Scientist: The target is a DUF7718 domain-containing protein from a Euryarchaeota archaeon: MEEAERQTVWLRKTERVDSLRIIRDGRVRFYSYTYRVKDRGRWKPVVRWDNYDSQPHVDKYDENGGLIEQRPAMAKELKEVVHLATIFRRNLMAMDLAEL

The starting nanobody, numbered sequentially, is: QVQLQESGGGLVMTGGSLRLSCAVSGRYTRLDAMAWFRQAPGKEREFVSGMDLFDGSTYSADSVKDRFTISRDKTKNTVYLQMNSLKPEDTAVYYCAAVHVVDWDTLFREDGFDYWGQGTQVTVSS

Backbone model:
């Protein structure tokens, strides 16, 4: 049985991690975890970790929502992504994707 | 980056059908959502129908949900809008829109999409 699960983890009023997972047979088959910041009244993605369309990878976005970099990465759990977002916050935009 | 190209517009009689296509090309074409919007002369652009490309869920405006169906062909990287039982009030320029990372707070709103096609004209005559 396959189920979609959506969740938002609030870090503060202007920062959050959005989670989408597809659960199959009791385990996460596909995931998408997006760190978002509120900028000028809009929620903008900064970095996303997911495995939906290929091998696990991490993606970086510009201020206009464009995908500017994508790199293979180790699979992650939501708690790891929340931890990274908590520590680095808005600095994730400036980080080299190899460090994530 | 991502480029969207609409096709399939034209002139059709009331009660007729049309199928619009939106082809996706360019670099980094993974998208979370795609949608159709339309704009009649003198009116604001409005949501018509959309699809969450992650789980396949579809959504349509109340005014069209019994008549229009959004679908996709994963192998062709293309999204379609099947429009049946067309009415003169459906006359508009139809735009394909897409976004890499969907935001639940802006789903089906114009500001929730980052890429736009140039539009295709649909004209429904009496």
């Amino acid at each position: 049985m396959e189920e979609a699960e959506r969740q938002t983890v609030w870090l503060r009023k202007t920062e959050r991690v959005d989670s989408l997972r597809i659960i199959r047979d009791g385990r996460v088959r596909f995931y998408s975890y997006t760190y978002r910041v509120k900028d000028r009244g809009r929620w903008k993605p900064v970095v996303r970790w997911d495995n939906y369309d290929s091998q696990p990878h991490v993606d970086k976005y510009d201020e206009n929502g464009g995908l500017i970099e994508q790199r293979p990465a180790m699979a992650k759990e939501l708690k790891e992504v929340v931890h990274l977002a908590t520590i680095f916050r808005r600095n994730l935009m400036a980080m080299d994707l190899a460090e994530l | 980056q991502v480029q969207l190209q609409e096709s399939g517009g034209g002139l059709v009689m009331t009660g007729g059908s049309l199928r619009l296509s939106c082809a996706v090309s360019g670099r980094y074409t993974r998208l979370d959502a795609m949608a159709w919007f339309r704009q009649a002369p003198g009116k604001e652009r409005e949501f018509v129908s959309g699809m969450d490309l992650f789980d396949g869920s579809t959504y349509s405006a109340d005014s069209v949900k019994d008549r229009f169906t959004i679908s996709r062909d994963k192998t062709k990287n293309t999204v379609y809008l099947q429009m049946n039982s067309l009415k003169p009030e459906d006359t508009a320029v139809y735009y394909c829109a897409a976004v890499h990372v969907v935001d639940w707070d802006t789903l089906f709103r114009e500001d929730g999409f980052d890429y736009w096609g140039q539009g295709t004209q649909v004209t429904v005559s009496s």

Colleague: However plausible, all the structures and binding effects here are computed, not measured.

Scientist: Is the target predicted to be bound less tightly after the nanobody substitutions Phe54→Tyr, Asp103→Gly and Tyr115→Phe?

Colleague: Yes, less tightly, with no reliable pose, so the starting design remains our reference. Its Phe54 in CDR2 rests against target Leu20, Ile22 and Tyr52, while Asp103 in CDR3 forms a salt bridge with target Arg16. Tyr115 only grazes the target. Losing the bridge or putting a hydroxyl in a greasy patch could each hurt.

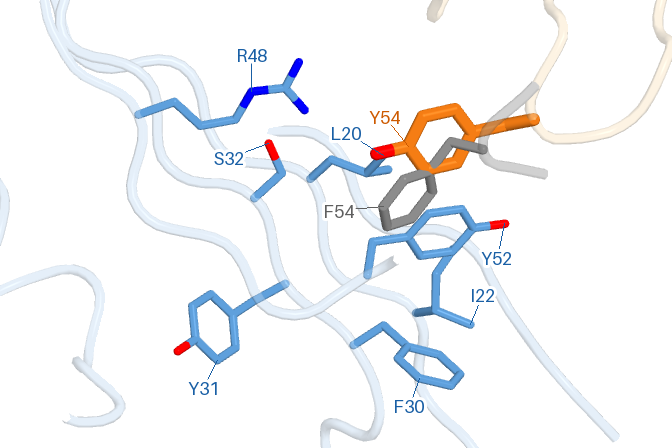
Phe54→Tyr near target Leu20, Ile22 and Tyr52, with the old side chain gray, the new one orange and target residues blue. The close-ups each come from a single predicted structure, whose polar contacts are dashed; the text goes by what most predictions agree on, which may be fewer bonds.

Scientist: Is modelled binding impaired by Tyr28→Gln, Arg30→Ile and Val102→Asp?

Colleague: Yes, severely, and the pose becomes uncertain. In the reference's CDR1, Tyr28 lies against target Leu67, and Arg30 pairs with target Asp50 and Asp53, which isoleucine cannot do. Val102 hydrogen-bonds to target Arg36 through its backbone. The blame can't be apportioned.

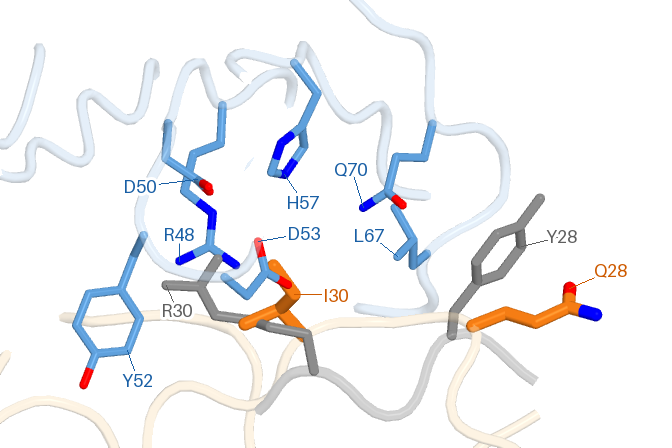
Arg30→Ile and Tyr28→Gln, overlaid on the reference pose, near target Asp50, Asp53 and Leu67.

Scientist: What is the net predicted effect of Phe54→Ser, Val101→Tyr and Trp104→Tyr?

Colleague: A large loss, with no dependable placement. Serine gives up Phe54's ring, tyrosine may crowd Val101's spot against target Pro45 and Tyr61, and the ring that meets target Arg6 shrinks from Trp104's. Any of these could matter.

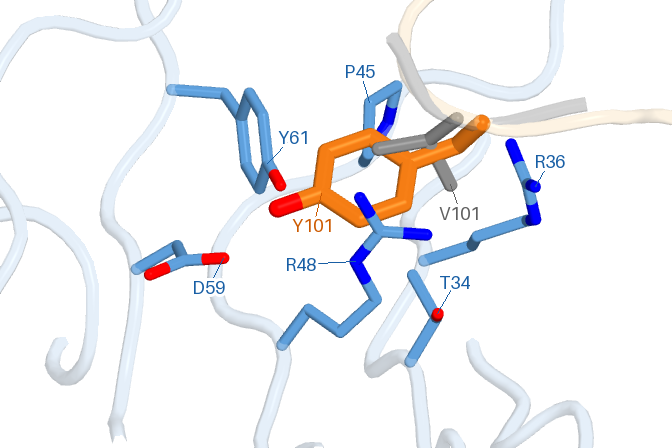
Val101→Tyr, overlaid on the reference pose, near target Pro45 and Tyr61.

Scientist: Should we expect looser binding after Asp32→Gly, Leu53→Ile and Tyr115→Ser?

Colleague: Yes, looser, and the docking is unclear. The nanobody's Leu53 and Tyr115 hardly reach the target, whereas its Asp32 bridges to target Arg48. That lost charge pair is a suspect, though it isn't tested alone.

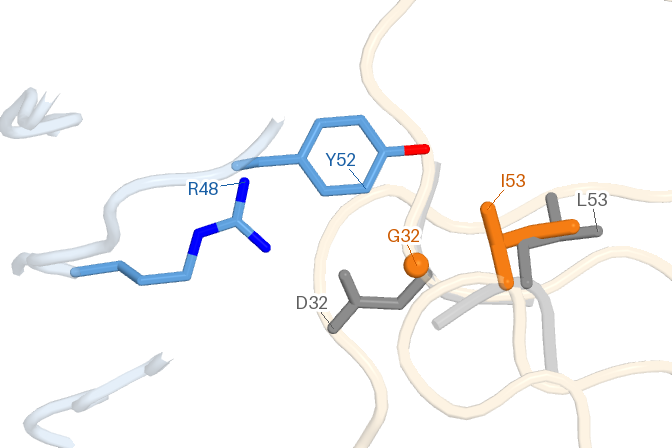
Leu53→Ile and Asp32→Gly near target Arg48 and Tyr52.

Scientist: Does Val101→Ile alone impair computed binding?

Colleague: Yes, badly, leaving no trustworthy pose. Isoleucine adds just one carbon, so I infer that the space by target Pro45 and Tyr61 is tight. That would also fit the tyrosine mutant.

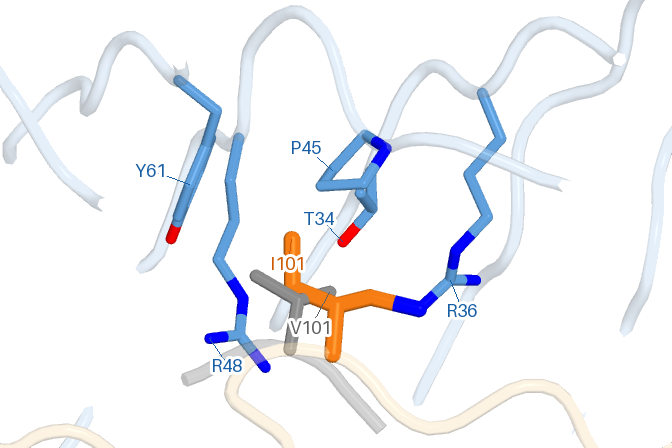
Val101→Ile near target Thr34, Pro45 and Tyr61.

Scientist: What is the net effect of giving the reference Tyr28→His?

Colleague: A large predicted loss, with the nanobody's position unresolved. A smaller, more polar ring may cover target Leu67 less well, although that contact hardly explains so big a drop.

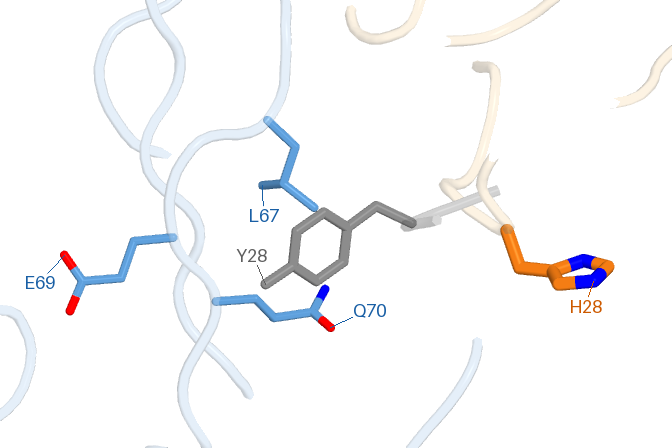
Tyr28→His near target Leu67, Glu69 and Gln70.

Scientist: Will the target be held less tightly in the model after Asp111→Phe?

Colleague: No, more tightly, and this mutant becomes the reference. Asp111 in CDR3 lay against target Arg42. Phenylalanine does too and adds a backbone hydrogen bond, while the nanobody's Asp114 gains a salt bridge to that arginine. The benefit may come from the loop settling differently.

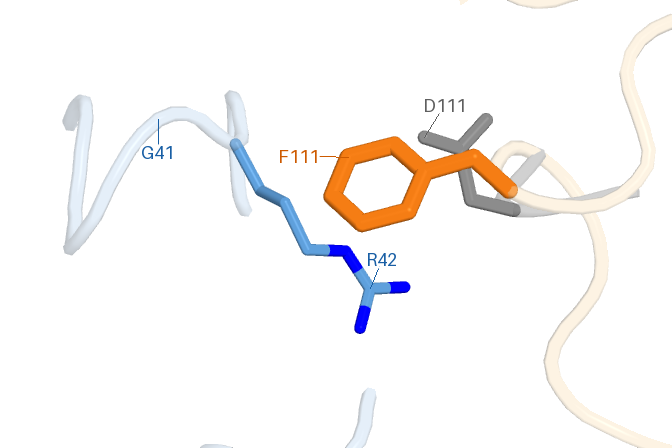
Asp111→Phe beside target Gly41 and Arg42.

Scientist: Is predicted binding impaired by Tyr28→Phe, Arg30→Lys and Asp114→Asn?

Colleague: Yes, impaired, and no convincing pose emerges. Asparagine cannot keep the new salt bridge to target Arg42. The other substitutions alter the ring on target Leu67 and the positive group by target Asp50, so the cause is ambiguous.

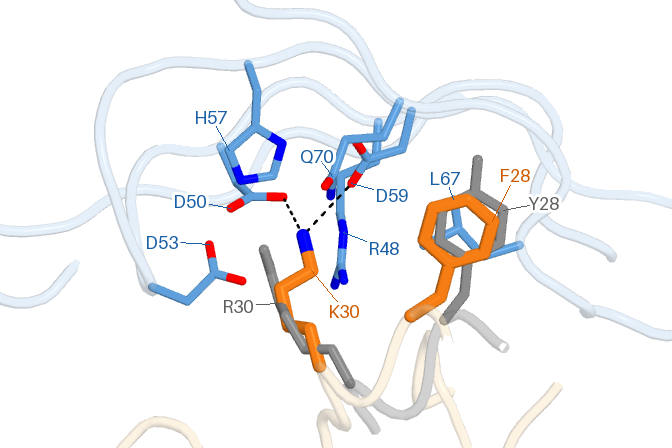
Arg30→Lys and Tyr28→Phe near target Asp50, Asp53 and Leu67.

Scientist: What is the net computed effect of Tyr28→Phe by itself?

Colleague: A large loss, again without a settled pose. Only a hydroxyl goes, and the tyrosine's packing on target Leu67 doesn't explain why that matters in this reference.

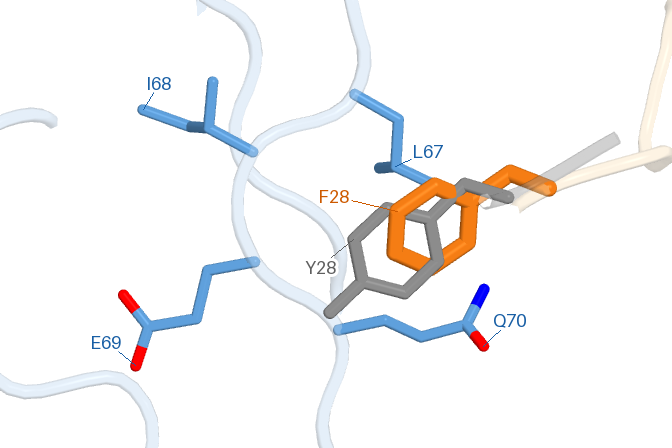
Tyr28→Phe near target Leu67, Ile68, Glu69 and Gln70.

Scientist: Is a weaker hold expected after Tyr28→Glu and Tyr115→Gly?

Colleague: Yes, far weaker, with no reliable docking. Glutamate puts a charge where a ring met target Leu67, and glycine may loosen the base of CDR3, where Tyr115 brushed target Gly65 to Leu67. Either could contribute.

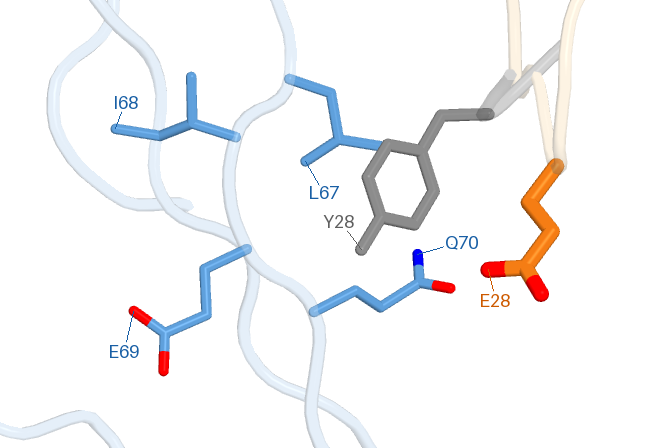
Tyr28→Glu, overlaid on the reference pose, near target Leu67 and Glu69.

Scientist: Is modelled binding impaired by Asp52→Ile, Phe111→Asp and Asp114→Asn?

Colleague: Not at all; it's greatly enhanced, giving us a new reference. Ile52 in CDR2 drops the salt bridge to target Arg6 and makes no lasting contact, and the restored Asp111 only skims target Arg42. Asn114 trades its bridge for a hydrogen bond to the backbone of target Asn64 and packing on Gly65.

Elsewhere, nanobody Tyr28 reaches target Gln70, Phe54 reaches target Phe30, and Leu31's backbone bonds to target Tyr52. Nanobody Arg30 leaves target Asp50 and the like-charged Arg48. A broad resettling seems to outweigh the lost bridges, but no single substitution can take the credit.

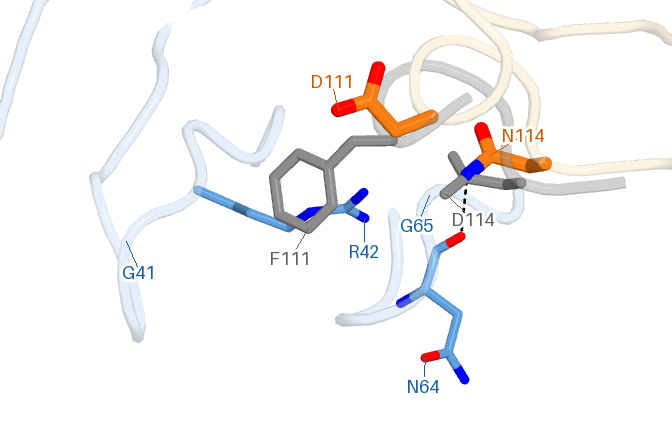
Asp114→Asn and Phe111→Asp near target Arg42, Asn64 and Gly65.

Scientist: What is the net predicted effect of Tyr28→Phe in this reference?

Colleague: Essentially none, so tyrosine stays. Phenylalanine keeps the packing on target Leu67, Glu69 and Gln70 and adds Ile68. The hydroxyl now looks dispensable, perhaps because the interface is better anchored.

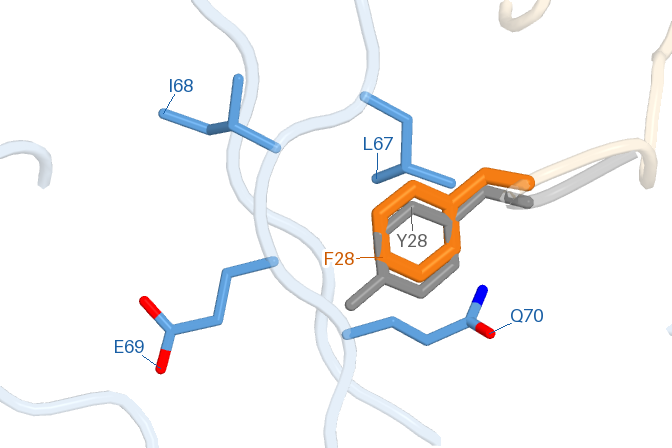
Tyr28→Phe beside target Leu67, Ile68, Glu69 and Gln70.

Scientist: Is the target predicted to be bound less tightly after Arg30→Lys and Leu107→Arg?

Colleague: No, more tightly, and both carry forward. Arg30 paired with target Asp53; lysine instead bridges target Asp50 and Asp59 and lies against Tyr52, despite the positive Arg48 nearby. Backbone hydrogen bonds also link nanobody Gln1 to target Leu67 and Phe54 to target Arg29. Neither residue at CDR3 position 107 makes steady contact, which points toward lysine without isolating it.

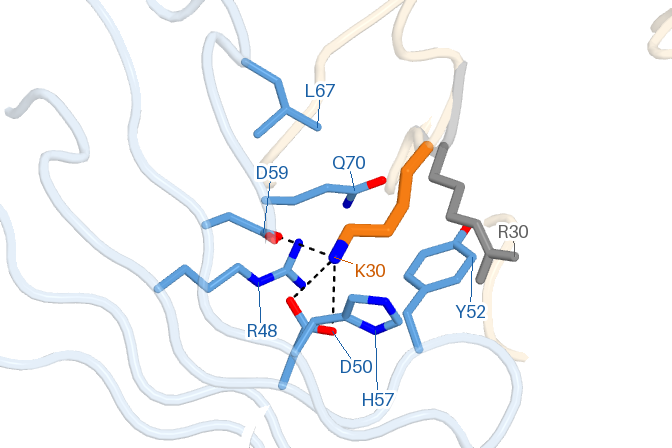
Arg30→Lys near target Arg48, Asp50, Tyr52 and Asp59.

Scientist: With those in place, does Tyr28→Phe impair computed binding?

Colleague: No, it's about preserved, and the reference stands. The ring still covers target Leu67, Ile68 and Gln70. Its contact with Glu69 and Phe54's bond to target Arg29 disappear at little apparent cost.

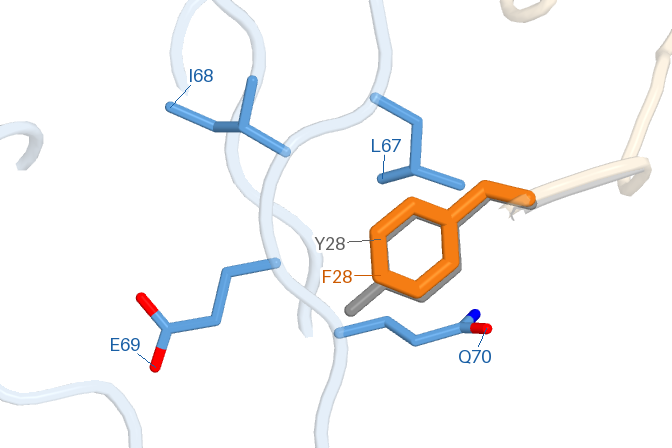
Tyr28→Phe alongside target Leu67, Ile68, Glu69 and Gln70.

Scientist: What is the net effect of Tyr28→Met, Asp55→Glu and Val102→Trp?

Colleague: A large predicted loss. Of the target stretch from Leu67 to Gln70, methionine touches only Leu67. Glu55 in CDR2 stays marginal, like the aspartate, and Trp102 keeps the backbone bond to target Arg36. Nanobody Lys30 slips from target Tyr52 toward Asp53, Leu31 also loses Tyr52, and Phe54 leaves target Ile22. The missing ring may be responsible, but so may the bulky tryptophan.

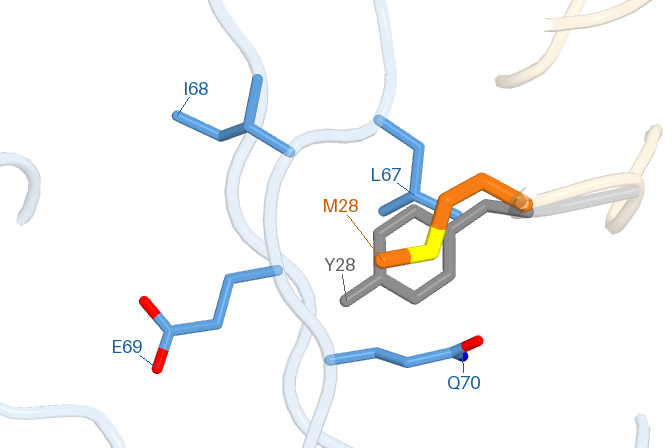
Tyr28→Met near target Leu67, Ile68, Glu69 and Gln70.

Scientist: Should we expect looser binding after Tyr28→Phe and Arg109→Ser?

Colleague: No, about equally tight, so neither is kept. Phenylalanine again loses target Glu69, and Phe54 loses its bond to target Arg29. CDR3 position 109 has no steady contact before or after, which may explain its tolerance.

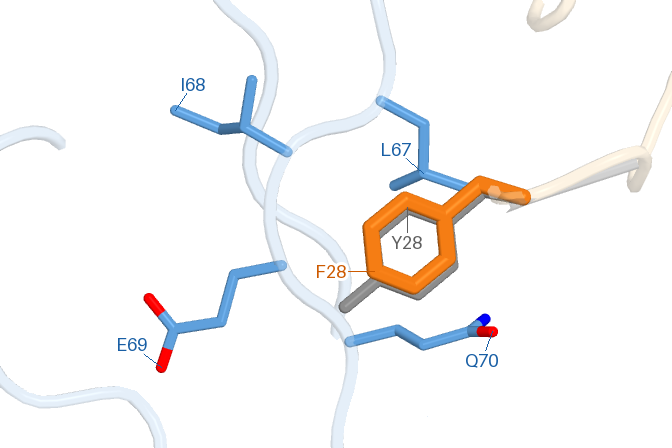
Tyr28→Phe next to target Leu67, Ile68, Glu69 and Gln70.

Scientist: Which design comes out best overall?

Colleague: The one carrying Arg30→Lys, Asp52→Ile, Leu107→Arg and Asp114→Asn. It has a confidently modelled interface and is predicted to bind far better than the start: QVQLQESGGGLVMTGGSLRLSCAVSGRYTKLDAMAWFRQAPGKEREFVSGMILFDGSTYSADSVKDRFTISRDKTKNTVYLQMNSLKPEDTAVYYCAAVHVVDWDTRFREDGFNYWGQGTQVTVSS

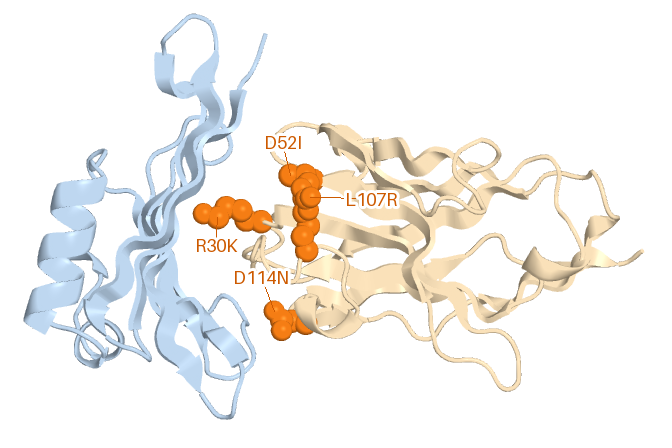
The final complex, with the target pale blue, the nanobody pale orange and side chains that differ from the start as orange spheres.

Scientist: So what does this target want from a binder?

Colleague: The predictions favor well-fitted packing surrounded by complementary charges. The nanobody's Phe54 covers target Leu20, Ile22, Phe30 and Tyr52, and its compact Val101 sits among target Thr34, Pro45, Arg48 and Tyr61. Position 28 suits an aromatic ring along target Leu67 to Gln70, with tyrosine safer than phenylalanine. His100 and Trp104 add packing, on target Tyr61 and Arg6 respectively.

For charges, the favored design sets Lys30 against target Asp50 and Asp59, Asp32 against target Arg48, and Asp103 and Asp105 against target Arg16. Neutral Asn114 bonds to the backbone of target Asn64. Most of these preferences rest on contacts and combined substitutions.

The predictions argue against enlarging Val101 or putting smaller polar side chains at position 28. They also caution against preserving every salt bridge, since the large gain comes while giving up those to target Arg6 and Arg42.